# Variants of an antibody Fv designed against ThiS

The target was ThiS, a small bacterial sulfur-carrier protein involved in thiamine biosynthesis.

Target sequence: MQITVNGEKREVRPGTTVAGLLKELGIDYRYMALERNRIIVPKQEYEKVVLQEGDEIEVVRFVGGG

Starting Fv sequences: VH: QVQLVQSGAEVKKPGSSVKVSCKASGGSGFDLAANWVRQAPGQGLEWMGGIFLVFDTVNYAQKFQGRVTITADKSTSTAYMELSSLRSEDTAVYYCARQFKTGLPPDDWELVWGQGTTVTVSS VL: QSVLTQPPSASGTPGQRVTISCSGSSSNIGSEYVNWYQQLPGTAPKLLIYDDNKRYSGVPDRFSGSKSGTSASLAISGLQSEDEADYYCAAWDSSLNSEVFGGGIKLTVL

The modelled site on ThiS included the strand from Glu58 to Phe62, the tail from Val63 to Gly66, and residues around Tyr31 and Lys43. Numbering was sequential along each chain and followed no antibody scheme. All structures and binding outcomes were computed predictions, and none was measured. Each variant was compared with the working design, meaning the best sequence up to that point.

## 1. Heavy-chain p.Gln99Val

With p.Gln99Val in CDR-H3, the modelled complex seemed more loosely bound. Valine replaced a hydrogen-bonding amide with a short nonpolar branch, but neither the starting design nor the variant could be placed reliably on the target, so contacts offered no explanation. Gln99 was retained.

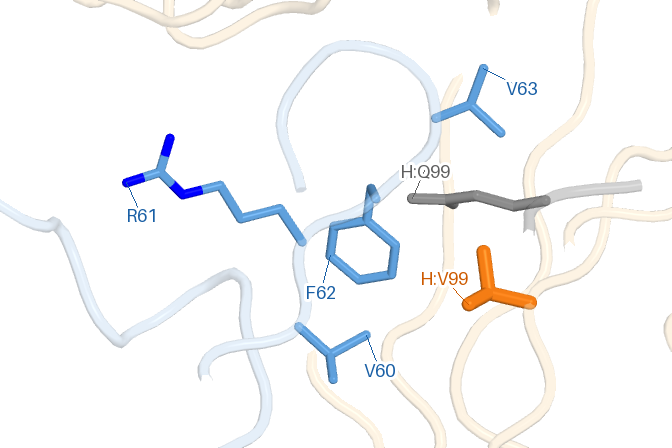
Heavy-chain p.Gln99Val with target Val60 to Val63, showing the old side chain in gray, the new one in orange and target residues in blue. Each close-up shows one of several predicted models, with close polar atoms joined by dashes; the text counts only contacts that most of the models share.

## 2. Heavy-chain p.Phe55Glu

The predicted interface after p.Phe55Glu in CDR-H2 was plausibly more stable. A credible binding orientation emerged, in which the glutamate grazed target Met32 and Lys43. A carboxylate probably suited the nearby lysine better than an aromatic ring did, although contact was marginal. The change was carried forward.

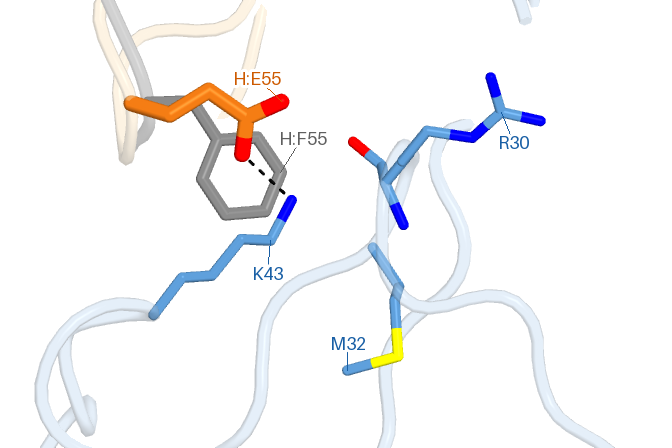
Heavy-chain p.Phe55Glu with target Arg30, Met32 and Lys43, the old binder superimposed on the new pose.

## 3. Heavy-chain p.Gln99Glu

Were p.Gln99Glu adopted, the target was expected to be held more weakly. In the working design, this CDR-H3 glutamine hydrogen-bonded to the backbone of target Arg61 and Val63 and lay against target Phe62 and Val63. The variant had no dependable placement. Neither glutamate nor valine could donate a side-chain hydrogen bond, suggesting that the amide mattered. Gln99 stayed.

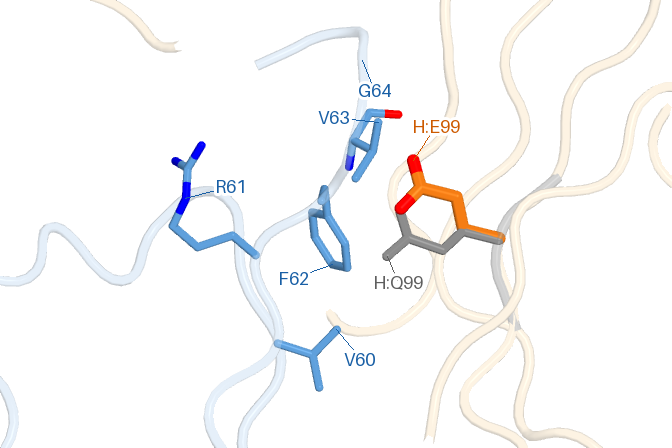
Heavy-chain p.Gln99Glu with target Val60 to Gly64, the variant superimposed on the earlier pose.

## 4. Light-chain p.Tyr50Val

Variant p.Tyr50Val was predicted to be affinity-preserving. The framework tyrosine had rested on target Val63, whereas valine made no persistent contact. New contacts elsewhere may have compensated: heavy-chain Phe30 met target Ile40, heavy-chain Glu55 hydrogen-bonded to the target Lys43 backbone, and light-chain Trp92 reached target Tyr31. The change was not kept.

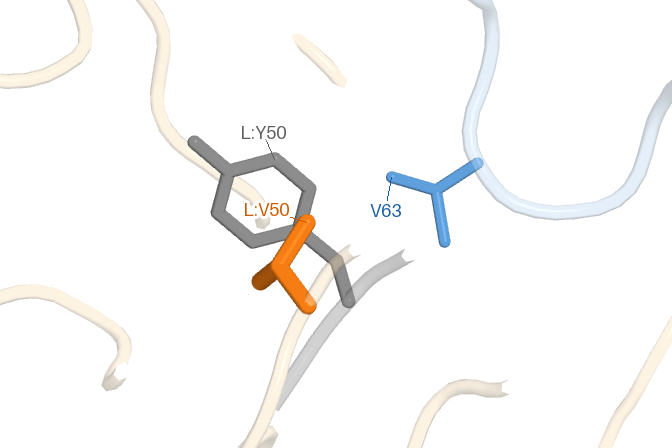
Light-chain p.Tyr50Val with target Val63.

## 5. Light-chain p.Trp92Leu

With p.Trp92Leu in CDR-L3, the modelled complex seemed about as tightly bound. Tryptophan had covered target Gly65 and Gly66, while leucine touched target Tyr31 and Gly65. Heavy-chain Phe30 and Phe52 gained contact with target Ile40 and Gly66, respectively, and light-chain Tyr50 lost target Val63. These shifts apparently balanced, and Trp92 remained.

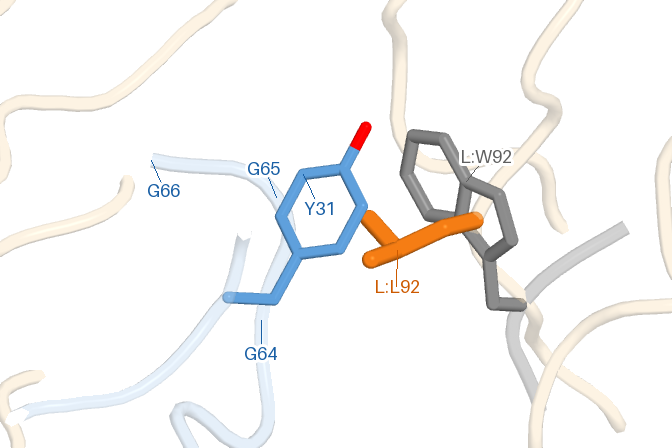
Light-chain p.Trp92Leu with target Tyr31 and Gly64 to Gly66.

## 6. Light-chain p.Trp92Tyr

The computed interface after p.Trp92Tyr was plausibly as stable as before. The smaller ring kept contact with target Gly66 but not Gly65. Together with the leucine result, this suggested that the glycine tail accepted several bulky neighbours. The working design was unchanged.

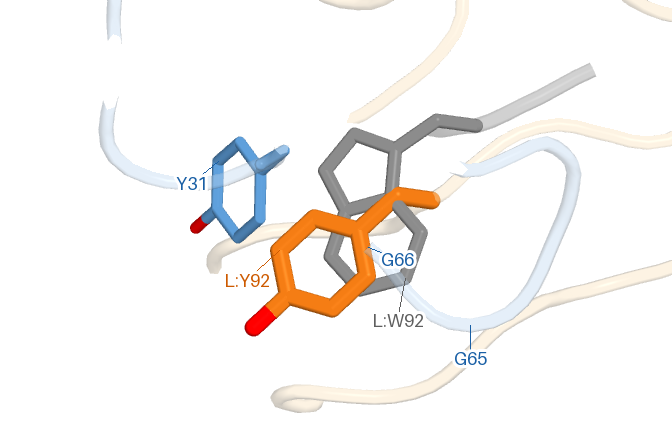
Light-chain p.Trp92Tyr with target Tyr31, Gly65 and Gly66.

## 7. Heavy-chain p.Pro106Leu

With p.Pro106Leu in place in CDR-H3, the target was predicted to be held far more tightly. Proline had made no lasting contact, whereas leucine nestled among target Ile27, Val59, Val60 and Arg61, probably burying a largely hydrophobic patch.

Heavy-chain Trp109 also gained packing against target Arg61, and the backbones of heavy-chain Leu104 and light-chain Tyr33 formed hydrogen bonds to target Asn6 and Tyr31, respectively. Removing the rigid proline may have helped the loop settle. This variant became the working design.

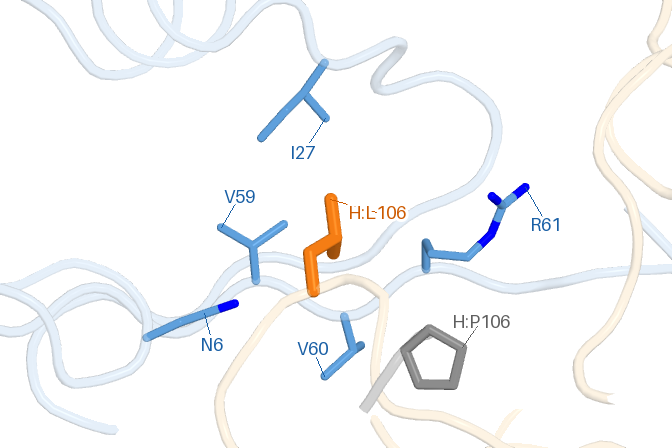
Heavy-chain p.Pro106Leu with target Asn6, Ile27 and Val59 to Arg61, the old binder superimposed on the new pose.

## 8. Light-chain p.Glu32Asp

Variant p.Glu32Asp, in CDR-L1, was computed to be affinity-lowering. Both acids formed a salt bridge with target Arg30 and a hydrogen bond to target Tyr31. Although heavy-chain Val54 gained contact with target Ile40, light-chain Tyr33 lost its backbone hydrogen bond to target Tyr31, perhaps because the loop shifted to accommodate the shorter side chain. Glu32 was retained.

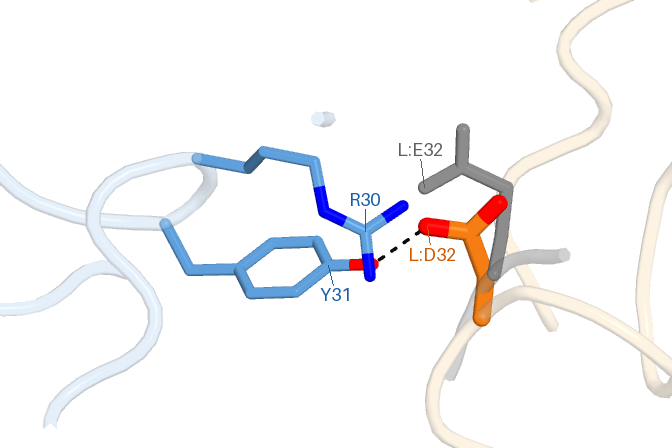
Light-chain p.Glu32Asp with target Arg30 and Tyr31.

## 9. Light-chain p.Glu32His

With p.Glu32His, the predicted complex seemed more loosely bound. Histidine hydrogen-bonded to target Arg30 and Tyr31 but did not reproduce the salt bridge. Alongside the aspartate result, this implied that both the charge and the reach of glutamate mattered. The change was set aside.

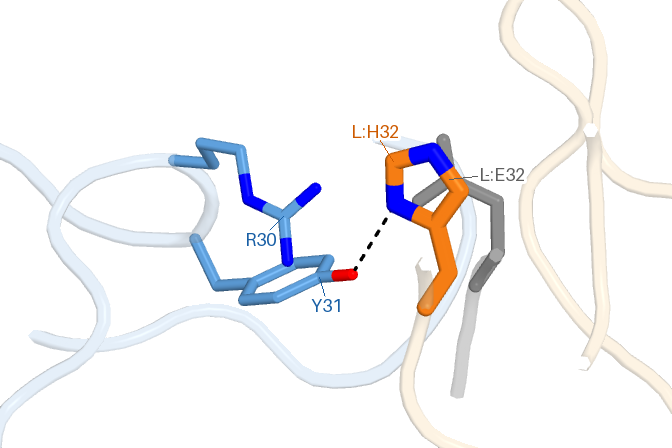
Light-chain p.Glu32His with target Arg30 and Tyr31.

## 10. Heavy-chain p.Glu55Tyr

The modelled interface after p.Glu55Tyr was plausibly less stable. By this stage, the CDR-H2 glutamate touched target Ala33 and formed a salt bridge with target Lys43. Tyrosine lay against target Ala33, Ile40 and Lys43 and hydrogen-bonded to the target Met32 backbone. Broader contact apparently did not repay the lost charge pair, consistent with glutamate having outranked phenylalanine. Glu55 stayed.

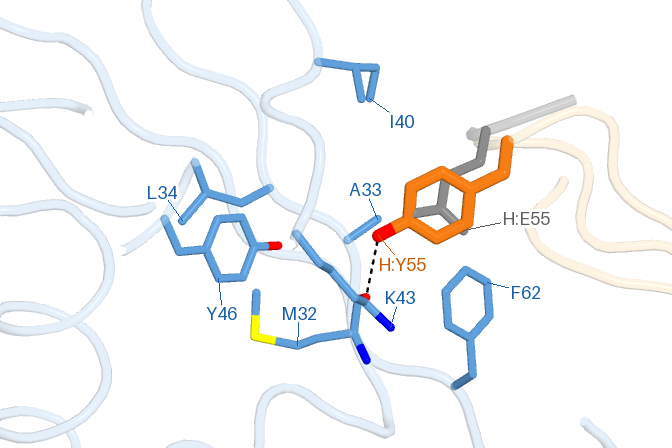
Heavy-chain p.Glu55Tyr with target residues including Met32, Ala33, Ile40 and Lys43.

## 11. Light-chain p.Ser31Asp

Were p.Ser31Asp adopted in CDR-L1, the target was expected to be held about equally tightly. The backbone hydrogen bond to target Arg30 persisted, and aspartate added a salt bridge to that residue. Because light-chain Glu32 already paired with this arginine, a second acid may have offered little. Ser31 remained.

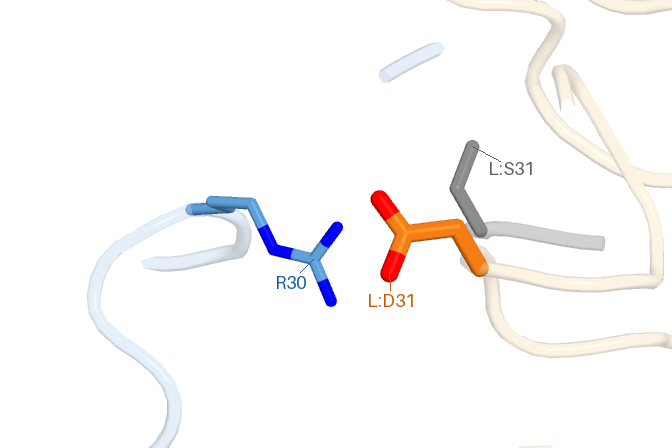
Light-chain p.Ser31Asp with target Arg30.

## 12. Heavy-chain p.Leu104Asn

Variant p.Leu104Asn, in CDR-H3, was predicted to be affinity-lowering. Leucine and the more polar asparagine both hydrogen-bonded to target Asn6 through their backbone, so the contacts did not explain the decline. Leu104 was kept.

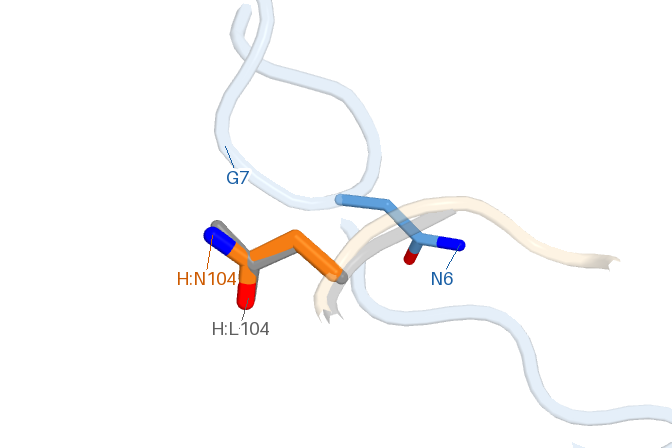
Heavy-chain p.Leu104Asn with target Asn6 and Gly7.

## 13. Heavy-chain p.Leu32Asn

With p.Leu32Asn in CDR-H1, the computed complex seemed more loosely bound. Both residues sat against target Val60 and Phe62, but heavy-chain Lys101 lost its contact with target Val60. An amide on this nonpolar surface probably gave up water without gaining a hydrogen-bond partner. Leu32 was retained.

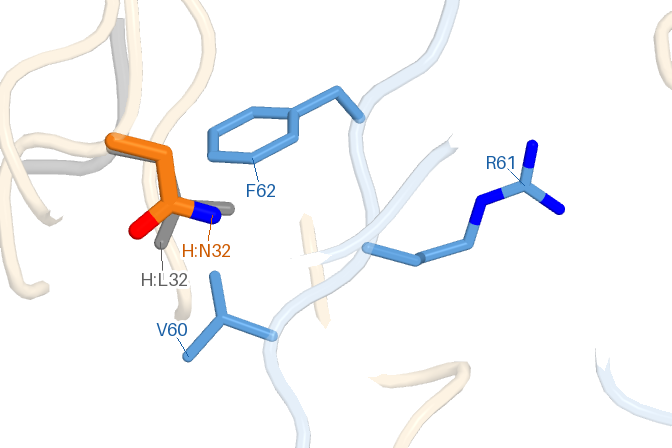
Heavy-chain p.Leu32Asn with target Val60, Arg61 and Phe62.

## 14. Light-chain p.Tyr50Glu

The predicted interface after p.Tyr50Glu was plausibly far less stable. Tyrosine had contacted target Val63, and the variant could no longer be positioned reliably. Since valine had been tolerated at this framework position, a charge beside a hydrophobic target residue was a likelier cause than loss of the ring. Tyr50 stayed.

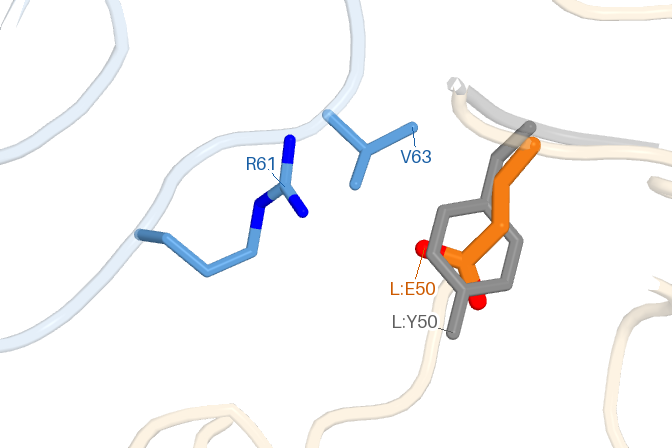
Light-chain p.Tyr50Glu with target Arg61 and Val63, the variant superimposed on the earlier pose.

## 15. Heavy-chain p.Leu104Ile

Were p.Leu104Ile adopted, the target was expected to be held more weakly. Isoleucine preserved the backbone hydrogen bond to target Asn6 and added packing against it, leaving the result unexplained by contacts. Leucine may have suited the CDR-H3 conformation better than either isoleucine or asparagine, and it was kept.

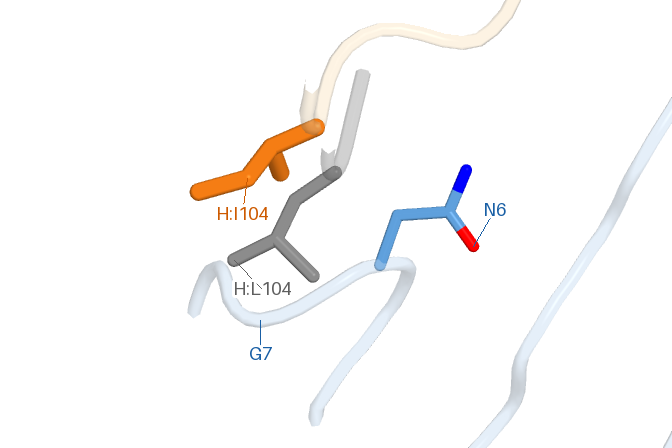
Heavy-chain p.Leu104Ile with target Asn6 and Gly7.

## 16. Light-chain p.Tyr33His

Variant p.Tyr33His, in CDR-L1, was computed to be affinity-preserving. Histidine maintained both the backbone hydrogen bond and the packing with target Tyr31, suggesting that a smaller ring sufficed. The change was not carried forward.

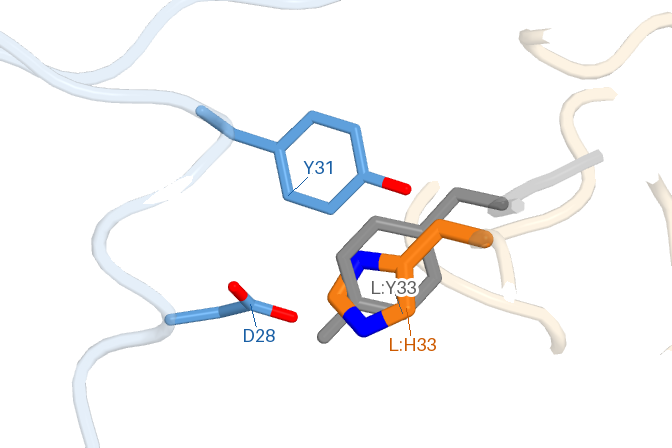
Light-chain p.Tyr33His with target Asp28 and Tyr31.

## 17. Heavy-chain p.Phe30Arg

With p.Phe30Arg in CDR-H1, the modelled complex seemed more tightly bound. Phenylalanine had no consistent target partner in the working design, whereas arginine formed salt bridges with target Glu35 and Glu58. Its long, positively charged side chain probably complemented this acidic pair. The change was adopted.

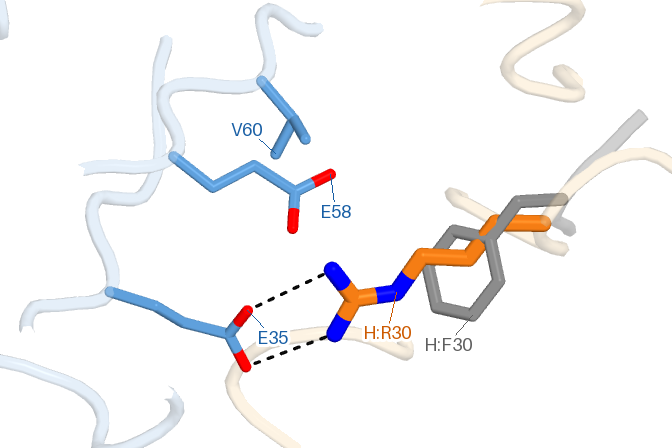
Heavy-chain p.Phe30Arg with target Glu35, Glu58 and Val60.

## Final design and interface preferences

The best design combined heavy-chain p.Phe30Arg + p.Phe55Glu + p.Pro106Leu with the starting light chain. Its predicted binding was far better than that of the starting design, with moderate confidence in the modelled interface.

Final Fv sequences: VH: QVQLVQSGAEVKKPGSSVKVSCKASGGSGRDLAANWVRQAPGQGLEWMGGIFLVEDTVNYAQKFQGRVTITADKSTSTAYMELSSLRSEDTAVYYCARQFKTGLPLDDWELVWGQGTTVTVSS VL: QSVLTQPPSASGTPGQRVTISCSGSSSNIGSEYVNWYQQLPGTAPKLLIYDDNKRYSGVPDRFSGSKSGTSASLAISGLQSEDEADYYCAAWDSSLNSEVFGGGIKLTVL

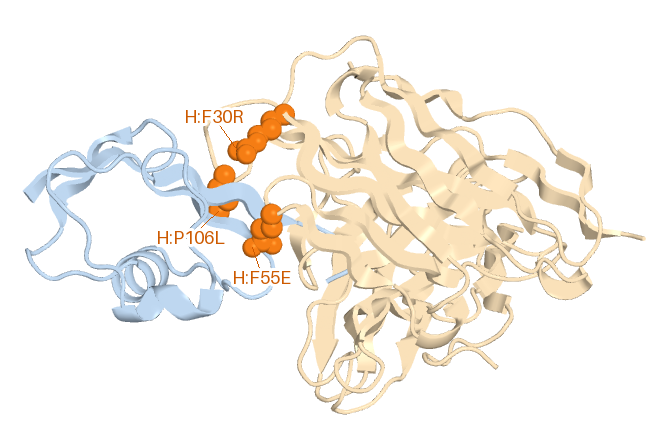
The final complex, with the target in pale blue, the binder in pale orange and side chains differing from the start as orange spheres.

The predictions favored a hydrophobic centre along the last strand of ThiS, with heavy-chain Leu106 against target Ile27 and Val59 to Arg61, and heavy-chain Leu32 against target Val60 and Phe62. Beside these, an amide at heavy-chain position 99 was preferred for pairing with the target backbone. Around that centre they favored complementary charges: heavy-chain Arg30 for target Glu35 and Glu58, heavy-chain Glu55 for target Lys43, and light-chain Glu32 for target Arg30. Light-chain positions 31, 33 and 92 tolerated the alternatives tried.

The predictions disfavored aromatic rings at heavy-chain position 55, a shorter or uncharged residue at light-chain position 32, and both replacements for heavy-chain Leu104. They also argued against asparagine at heavy-chain position 32, valine or glutamate at heavy-chain position 99 and, most strongly, an acid at light-chain position 50 beside target Val63.